Side-chain changes at a nanobody's interface with a VapC toxin

Target, a bacterial VapC family toxin from a type II toxin-antitoxin system: MNYLIDTDVLIDWLRGKKTVLRFFQETKGVLYYSSITRKELLVGCNNISEKERILNLLRTMRIVRVDPVIALKASEFLNKYPNNPLYKSDSLIAATACVKKCFL

Starting nanobody: EVQLLESGGGLVQAGDSLRLSCAASGRTDSIYAMGWFRQAPGKEREFVAAISLIFGTTYYADSVKGRFTISRDNAKNTVYLQMNSLKPEDTAIYYCAAIRGYGDYKVNIPSDYNYWGQGTQVTVSS

Predicted complex (target, then binder):
Amino acid sequence: MNYLIDTDVLIDWLRGKKTVLRFFQETKGVLYYSSITRKELLVGCNNISEKERILNLLRTMRIVRVDPVIALKASEFLNKYPNNPLYKSDSLIAATACVKKCFL
Amino acid sequence: EVQLLESGGGLVQAGDSLRLSCAASGRTDSIYAMGWFRQAPGKEREFVAAISLIFGTTYYADSVKGRFTISRDNAKNTVYLQMNSLKPEDTAIYYCAAIRGYGDYKVNIPSDYNYWGQGTQVTVSS
Repeated sequence: MNYLIDTDVLIDWLRGKKTVLRFFQETKGVLYYSSITRKELLVGCNNISEKERILNLLRTMRIVRVDPVIALKASEFLNKYPNNPLYKSDSLIAATACVKKCFL
Repeated sequence: EVQLLESGGGLVQAGDSLRLSCAASGRTDSIYAMGWFRQAPGKEREFVAAISLIFGTTYYADSVKGRFTISRDNAKNTVYLQMNSLKPEDTAIYYCAAIRGYGDYKVNIPSDYNYWGQGTQVTVSS
């Protein structure tokens, strides 16, 4: 089973949350992250050691880039739910999961 | 809401040690960094030390490196500042502060901190 791992889950992993640690230890499928998630994680680093720790974590996973299919799907989400407080990044992550048929 | 409560301040002599505590309560799962700032009379609030609750990394102002140590106790949601070899120049109100949420923040910039304690007085006599 393939999973698209979002930013909050990776932050919880770094914090040592037990449920998240168990999930990563027990998961048998392929783990993906969006290029958006990489940017979000790196922005919150205050030194090179923290950046290296993020990059080392992400090396164990596969990256998914936003492509024209995903961008179109994100636009469909924003149009379909115009009153939803969904931020632009959130719609791209949801579209990525939809297009790649990954669980969030 | 997050509430921060400092303790451990007092009057000591130069060369003495003190340990400050900051207990966080409320929605503490949203706190991603905690730090200490201090303000002497007539001066701007200045950075002392910080710890990332995500990475565990510690940060210190140059003026306190080697004398002060920041640490945490995750079981109690408490951060400590061990202050050794205190000098009269360390006299100030010490404030605990916390950053909510993950994002583009700098641990040494006071305006990036969302929550502040009421402060505890540290007085170092010569």

The site comprised target helix residues Thr7, Ile11, Asp12, Leu14, Arg15, Glu40, Leu41, Val43, Gly44, Glu50, Arg53 and Ile54, plus loop residues Cys45, Asn46 and Asn47. Numbering is sequential along each chain, not an antibody scheme. All structures and binding effects here were calculated and would need testing in the lab. Each variant changed the nanobody's parent sequence, meaning the best design up to then.

Leu53 to Phe in CDR2 was predicted to destabilize the complex severely. The leucine had only grazed the target's Arg15, and the variant could not be placed reliably. A rigid ring may have been too bulky there.

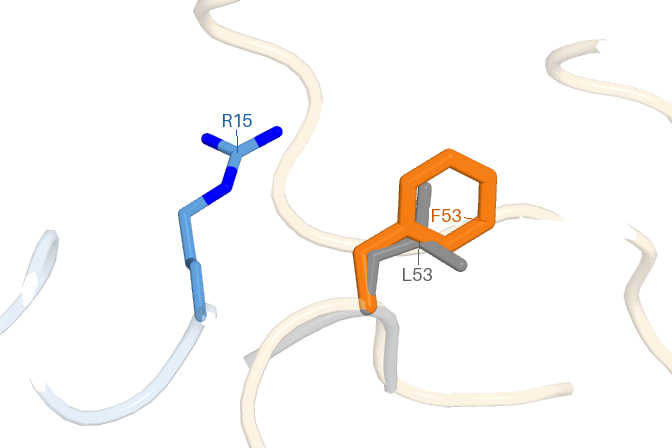
Leu53 to Phe overlaid on the parent pose near Arg15, with the old side chain gray, the new orange and target residues blue. Each close-up shows one of several predicted models, with close polar atoms joined by dashes; the text counts only contacts that most of the models share.

Asp29 to Gln, Ile54 to Val and Tyr102 to Thr came out far behind in the prediction, with no dependable pose. The binder's Ile54 had rested on target Leu14 and Arg15, and Tyr102 in CDR3 on Ile11, Leu41 and Gly44. Threonine probably could not cover that patch, though no change was isolated.

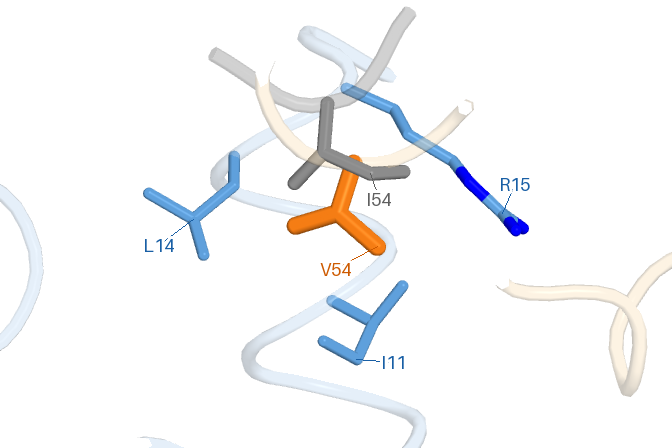
Binder Ile54 to Val beside target Ile11, Leu14 and Arg15.

With Phe55 to Ser, Tyr102 to Phe and Lys106 to Arg, the modelled interface deteriorated sharply and its geometry became uncertain. Phe55 in CDR2 had nestled among target Leu14, Cys45, Glu50 and Ile54, a largely nonpolar surface ill suited to serine. Phe102 also lacked the hydroxyl available for bonding to the target's Leu41 backbone.

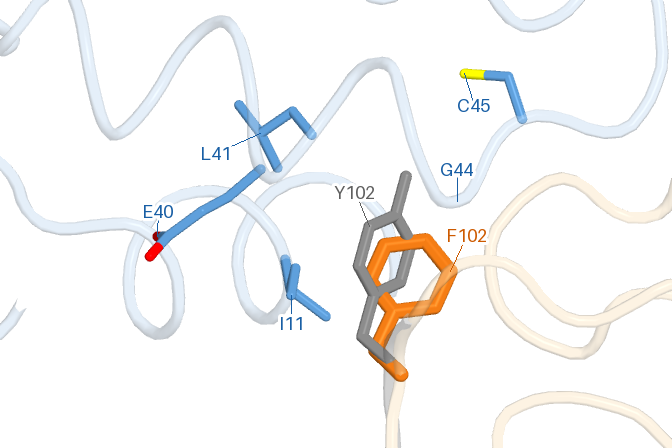
Tyr102 to Phe overlaid near target Ile11, Glu40, Leu41 and Gly44.

Tyr32 to Pro in CDR1 made the modelled interaction much weaker, leaving no credible pose. The tyrosine had lain against target Ile11 and Arg15. Proline removed that ring and may also have distorted the loop.

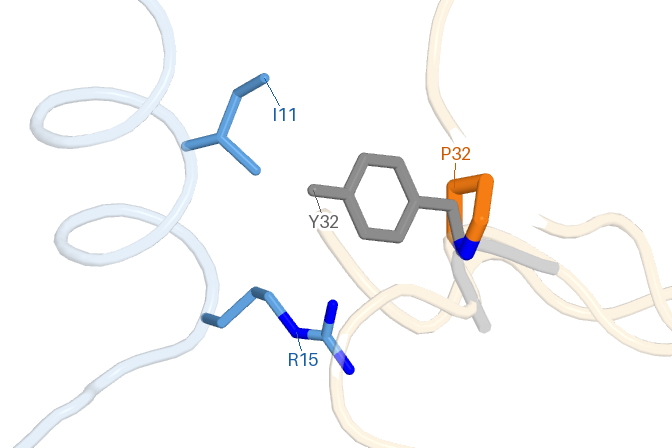
Tyr32 to Pro overlaid near target Ile11 and Arg15.

Thr28 to Val, Asp29 to Val and Tyr32 to His fell far behind in the prediction, without a settled placement. All three CDR1 positions had contacted the target's Arg15, Thr28 only faintly. Asp29 bonded through its backbone, but its charge may also have suited the arginine.

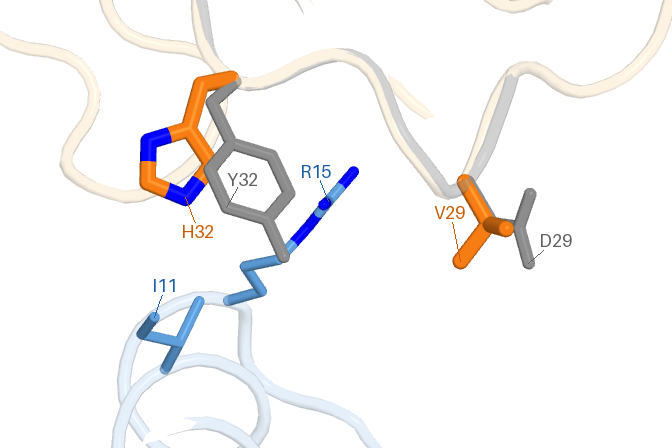
Asp29 to Val and Tyr32 to His overlaid near target Ile11 and Arg15.

Ile54 to Leu, Phe55 to Ala and Tyr59 to Trp were predicted to destabilize the complex greatly, and no trustworthy pose emerged. Alanine presumably left Phe55's space empty, while tryptophan may not have reproduced Tyr59's hydrogen bonds to target Asn47 and Glu50.

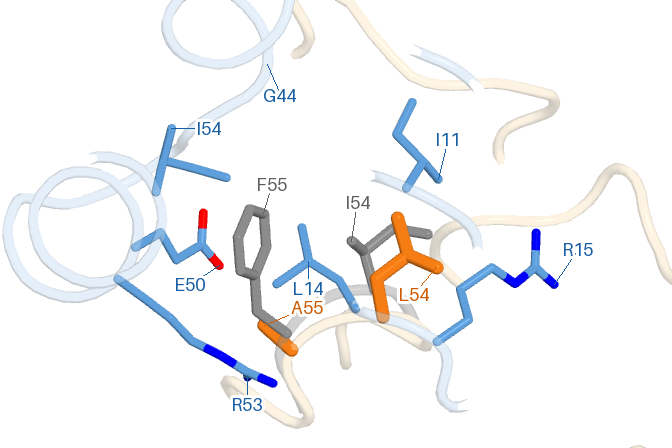
Phe55 to Ala and binder Ile54 to Leu overlaid near target Leu14, Arg15, Glu50 and Ile54.

After Phe55 to Val, Tyr59 to Asn and Tyr102 to His, the modelled interaction was far weaker and the binding mode unresolved. Each change shrank an aromatic residue that had lain against the target, so lost surface coverage was a plausible cause.

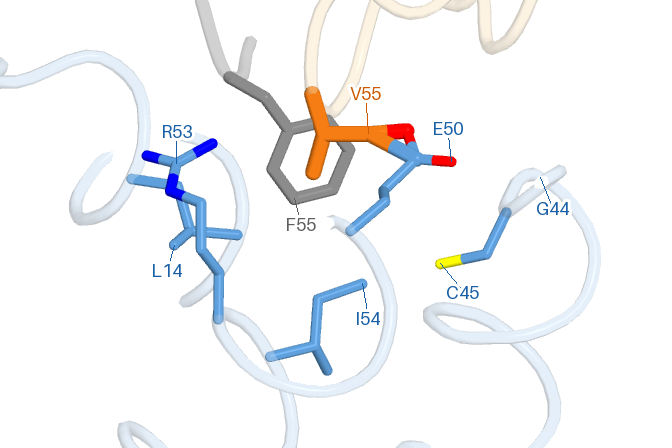
Phe55 to Val beside target Leu14, Cys45, Glu50 and Ile54.

Tyr102 to Trp improved the modelled interface and became the parent sequence. The indole kept the contacts with target Ile11, Leu41 and Gly44, and hydrogen-bonded to the backbone of Glu40, where tyrosine had used Leu41. The binder's Tyr59 also settled against target Asn47. The larger ring probably covered the patch better while still offering a donor.

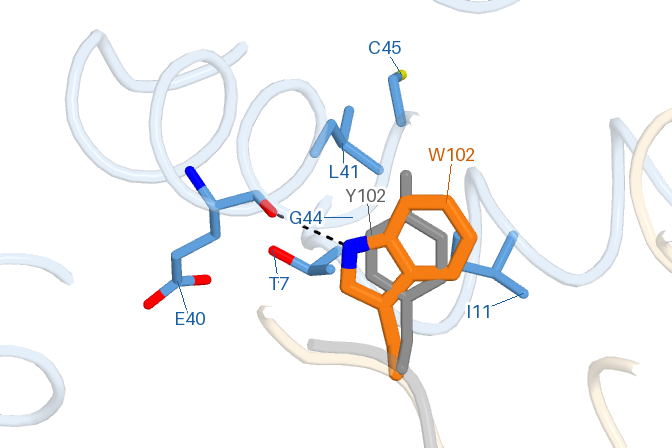
Tyr102 to Trp beside target Ile11, Glu40, Leu41 and Gly44.

Asp29 to Ser, Phe55 to Trp and Thr57 to Pro came out far behind the new parent in the prediction, with no reliable pose. Proline could not supply Thr57's hydrogen bond to target Glu50, and tryptophan may have overfilled Phe55's space.

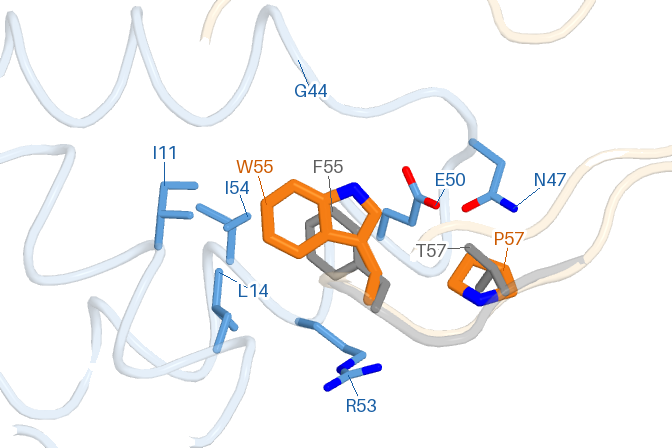
Phe55 to Trp and Thr57 to Pro overlaid near target Leu14, Glu50, Arg53 and Ile54.

Thr57 to Asn, Tyr59 to Phe and Gly103 to Tyr weakened the modelled interaction drastically, leaving its arrangement unclear. Both binder residues that bonded to target Glu50 were altered, and phenylalanine has no side-chain donor. Gly103, which skimmed target Val43 and Gly44, may have had no room for a ring.

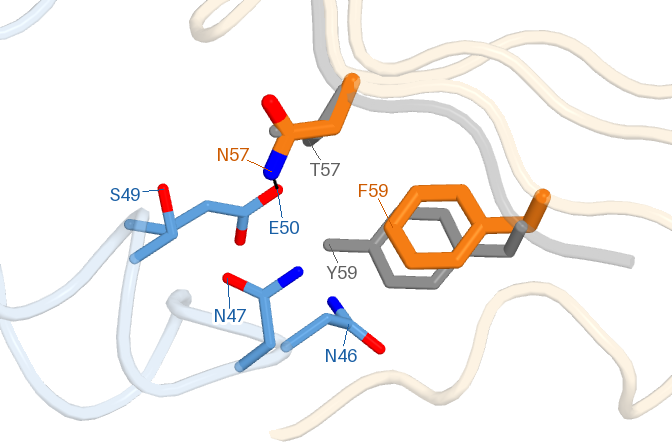
Tyr59 to Phe and Thr57 to Asn beside target Asn46, Asn47 and Glu50.

Asn108 to Tyr left the modelled interface about as good as before and was not retained. Neither residue at this CDR3 position touched the target consistently, which fitted the neutral result.

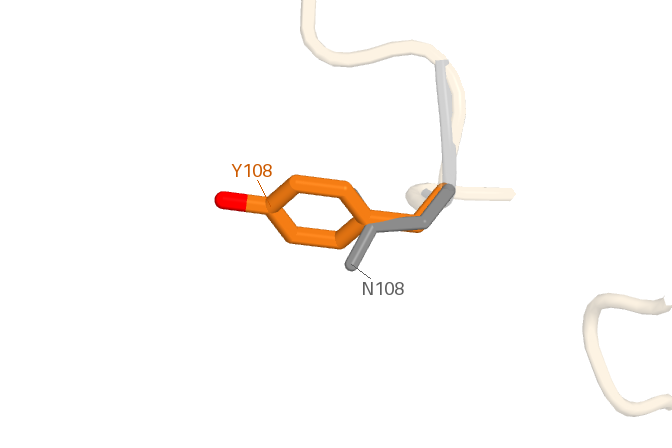
Asn108 to Tyr, with no target residue close enough to draw.

Tyr32 to Gln came out behind in the prediction. Glutamine traded the ring's contacts with target Ile11 and Arg15 for a hydrogen bond to the Gly44 backbone. Elsewhere, the binder's Ser30 gained a backbone bond to Arg15, while its Val107 lost one to Asn46. The new polar contacts apparently did not make up for the lost packing.

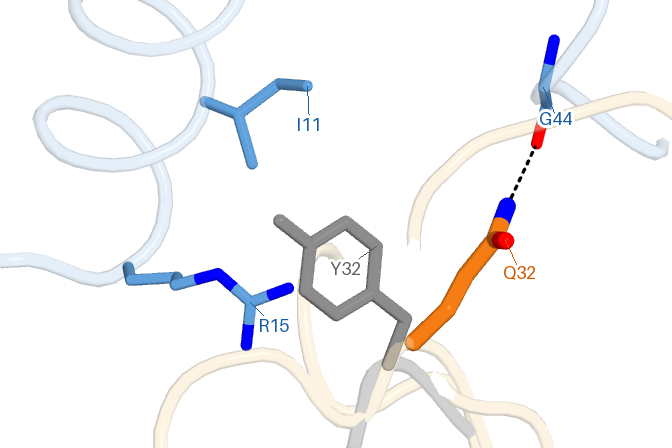
Tyr32 to Gln beside target Ile11, Arg15 and Gly44.

With Asp29 to Asn, Phe55 to Asp and Tyr59 to Met, the modelled interface deteriorated badly and no convincing pose remained. Aspartate would have put a negative charge near the target's Glu50 and its nonpolar neighbours, and methionine was a poor substitute for Tyr59's hydrogen bonding.

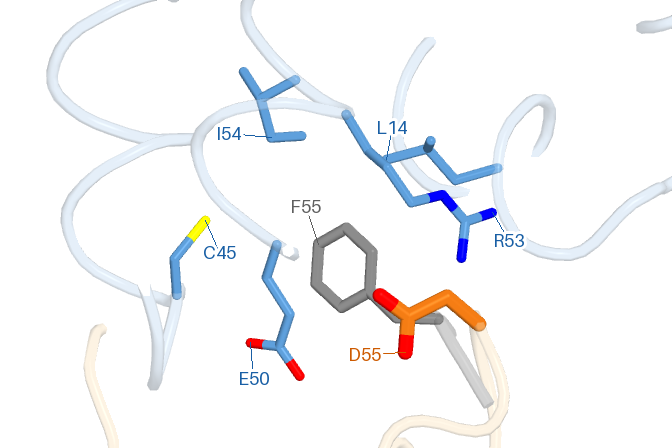
Phe55 to Asp overlaid near target Leu14, Glu50, Arg53 and Ile54.

Thr57 to Ser, Tyr105 to Lys and Asn108 to Tyr strengthened the modelled interaction, and all three entered the parent sequence. Serine kept the hydrogen bond to target Glu50 without threonine's packing, lysine kept the backbone bond to Asn46, and Tyr108 brushed Asn46. Contact with target Cys45 passed from the binder's Phe55 to its Trp102. These small shifts did not clearly explain the gain, and Tyr108 alone had been neutral.

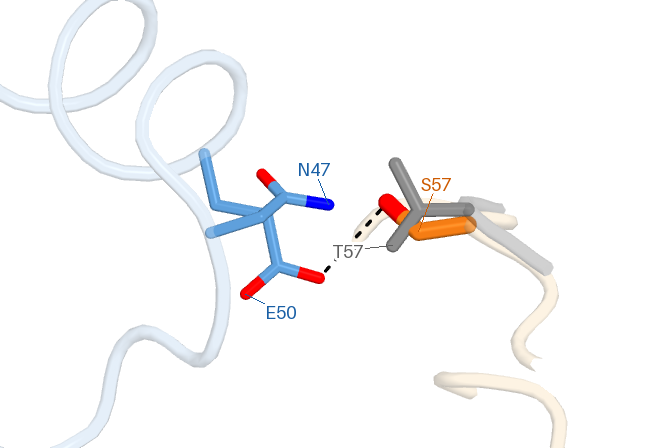
Thr57 to Ser beside target Asn47 and Glu50.

Ile31 to Leu, Phe55 to Ala and Gly103 to Lys were predicted to destabilize the complex heavily, and the pose was indeterminate. Ile31 had bonded to target Arg15 through its backbone, which leucine could in principle preserve. Losing the Phe55 ring or crowding target Val43 and Gly44 seemed likelier causes.

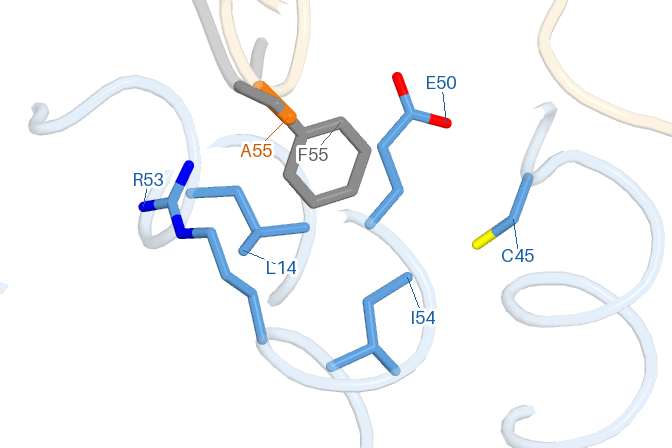
Phe55 to Ala beside target Leu14, Glu50, Arg53 and Ile54.

Tyr32 to Phe, Ser52 to Phe and Phe55 to Leu finished far behind in the prediction, with no secure placement. Ser52 had only just reached target Glu50, so a ring there may have crowded the site. Leucine also lacked Phe55's flat face, but the effects could not be separated.

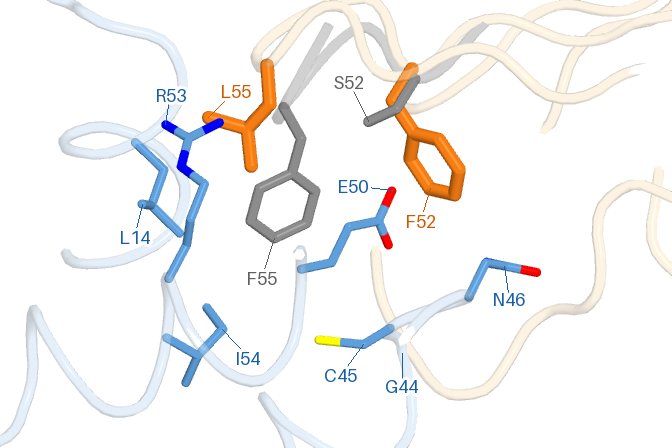
Phe55 to Leu and Ser52 to Phe overlaid near target Leu14, Cys45, Glu50 and Ile54.

With Ile54 to Val, Gly56 to Tyr and Tyr59 to His, the modelled interface improved, and all three were carried forward. Gly56 had made no lasting contact, whereas tyrosine lay against target Arg15 and hydrogen-bonded to its backbone. Val54 kept isoleucine's contacts with Ile11, Leu14 and Arg15, and His59 held on to Asn46 and Glu50 but released Asn47. The binder's Leu53 gained a bond to Arg15 and its Lys106 one to Val43, while its Lys105 lost the bond to Asn46. The added grip on Arg15 was a plausible, though unisolated, explanation.

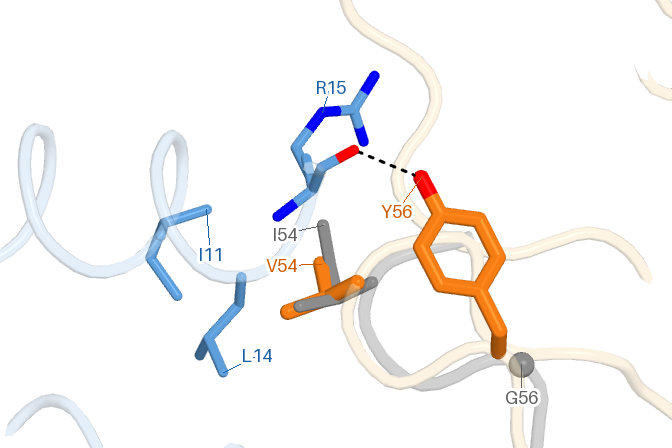
Binder Ile54 to Val and Gly56 to Tyr beside target Ile11, Leu14 and Arg15.

Ser57 to Arg, Gly103 to Tyr and Val107 to Thr made the modelled interaction far weaker, with no well-defined pose. Arginine might have paired with target Glu50 but was much longer than the serine bonded there. Tyr103 may again have crowded its surroundings, and threonine made Val107's contact with target Asn46 more polar.

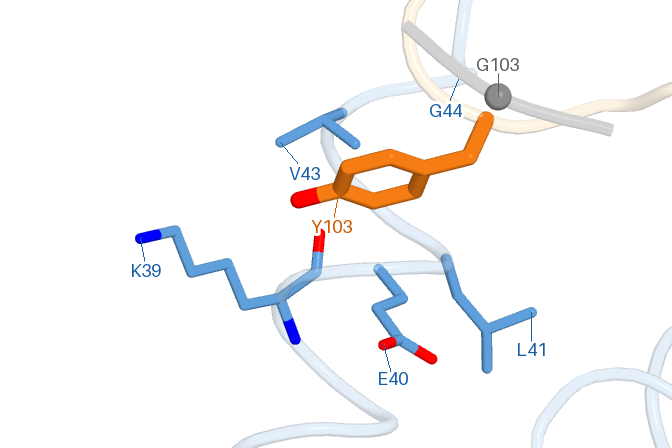
Gly103 to Tyr overlaid near target Glu40, Leu41, Val43 and Gly44.

The best design carried Val54, Tyr56, Ser57, His59, Trp102, Lys105 and Tyr108. It came out far ahead of the start in the prediction, with a confidently modelled interface.

Final nanobody: EVQLLESGGGLVQAGDSLRLSCAASGRTDSIYAMGWFRQAPGKEREFVAAISLVFYSTHYADSVKGRFTISRDNAKNTVYLQMNSLKPEDTAIYYCAAIRGWGDKKVYIPSDYNYWGQGTQVTVSS

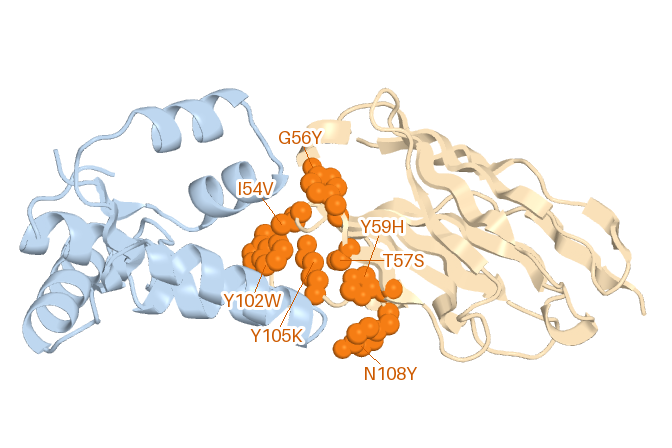
The final complex, with the target pale blue, the binder pale orange and side chains that differ from the start as orange spheres.

For this target, the predictions favored aromatic rings at the core: binder Trp102 over target Ile11, Leu41 and Gly44, Tyr32 against Ile11 and Arg15, and Phe55 among Cys45, Glu50, Arg53 and Ile54. Around them, the best model surrounded the target's Arg15 with binder Val54, Tyr56 and backbone bonds from positions 29, 31 and 53. Target Glu50 was met by a small hydroxyl side chain at 57 and a hydrogen-bonding ring at 59, and Asn46 by binder Val107.

The predictions argued against Phe at 53 and Pro or Gln at 32. Replacing Phe55, enlarging Gly103 or removing the donor at 57 or 59 also looked best avoided, although those changes were only ever tried in combination with others.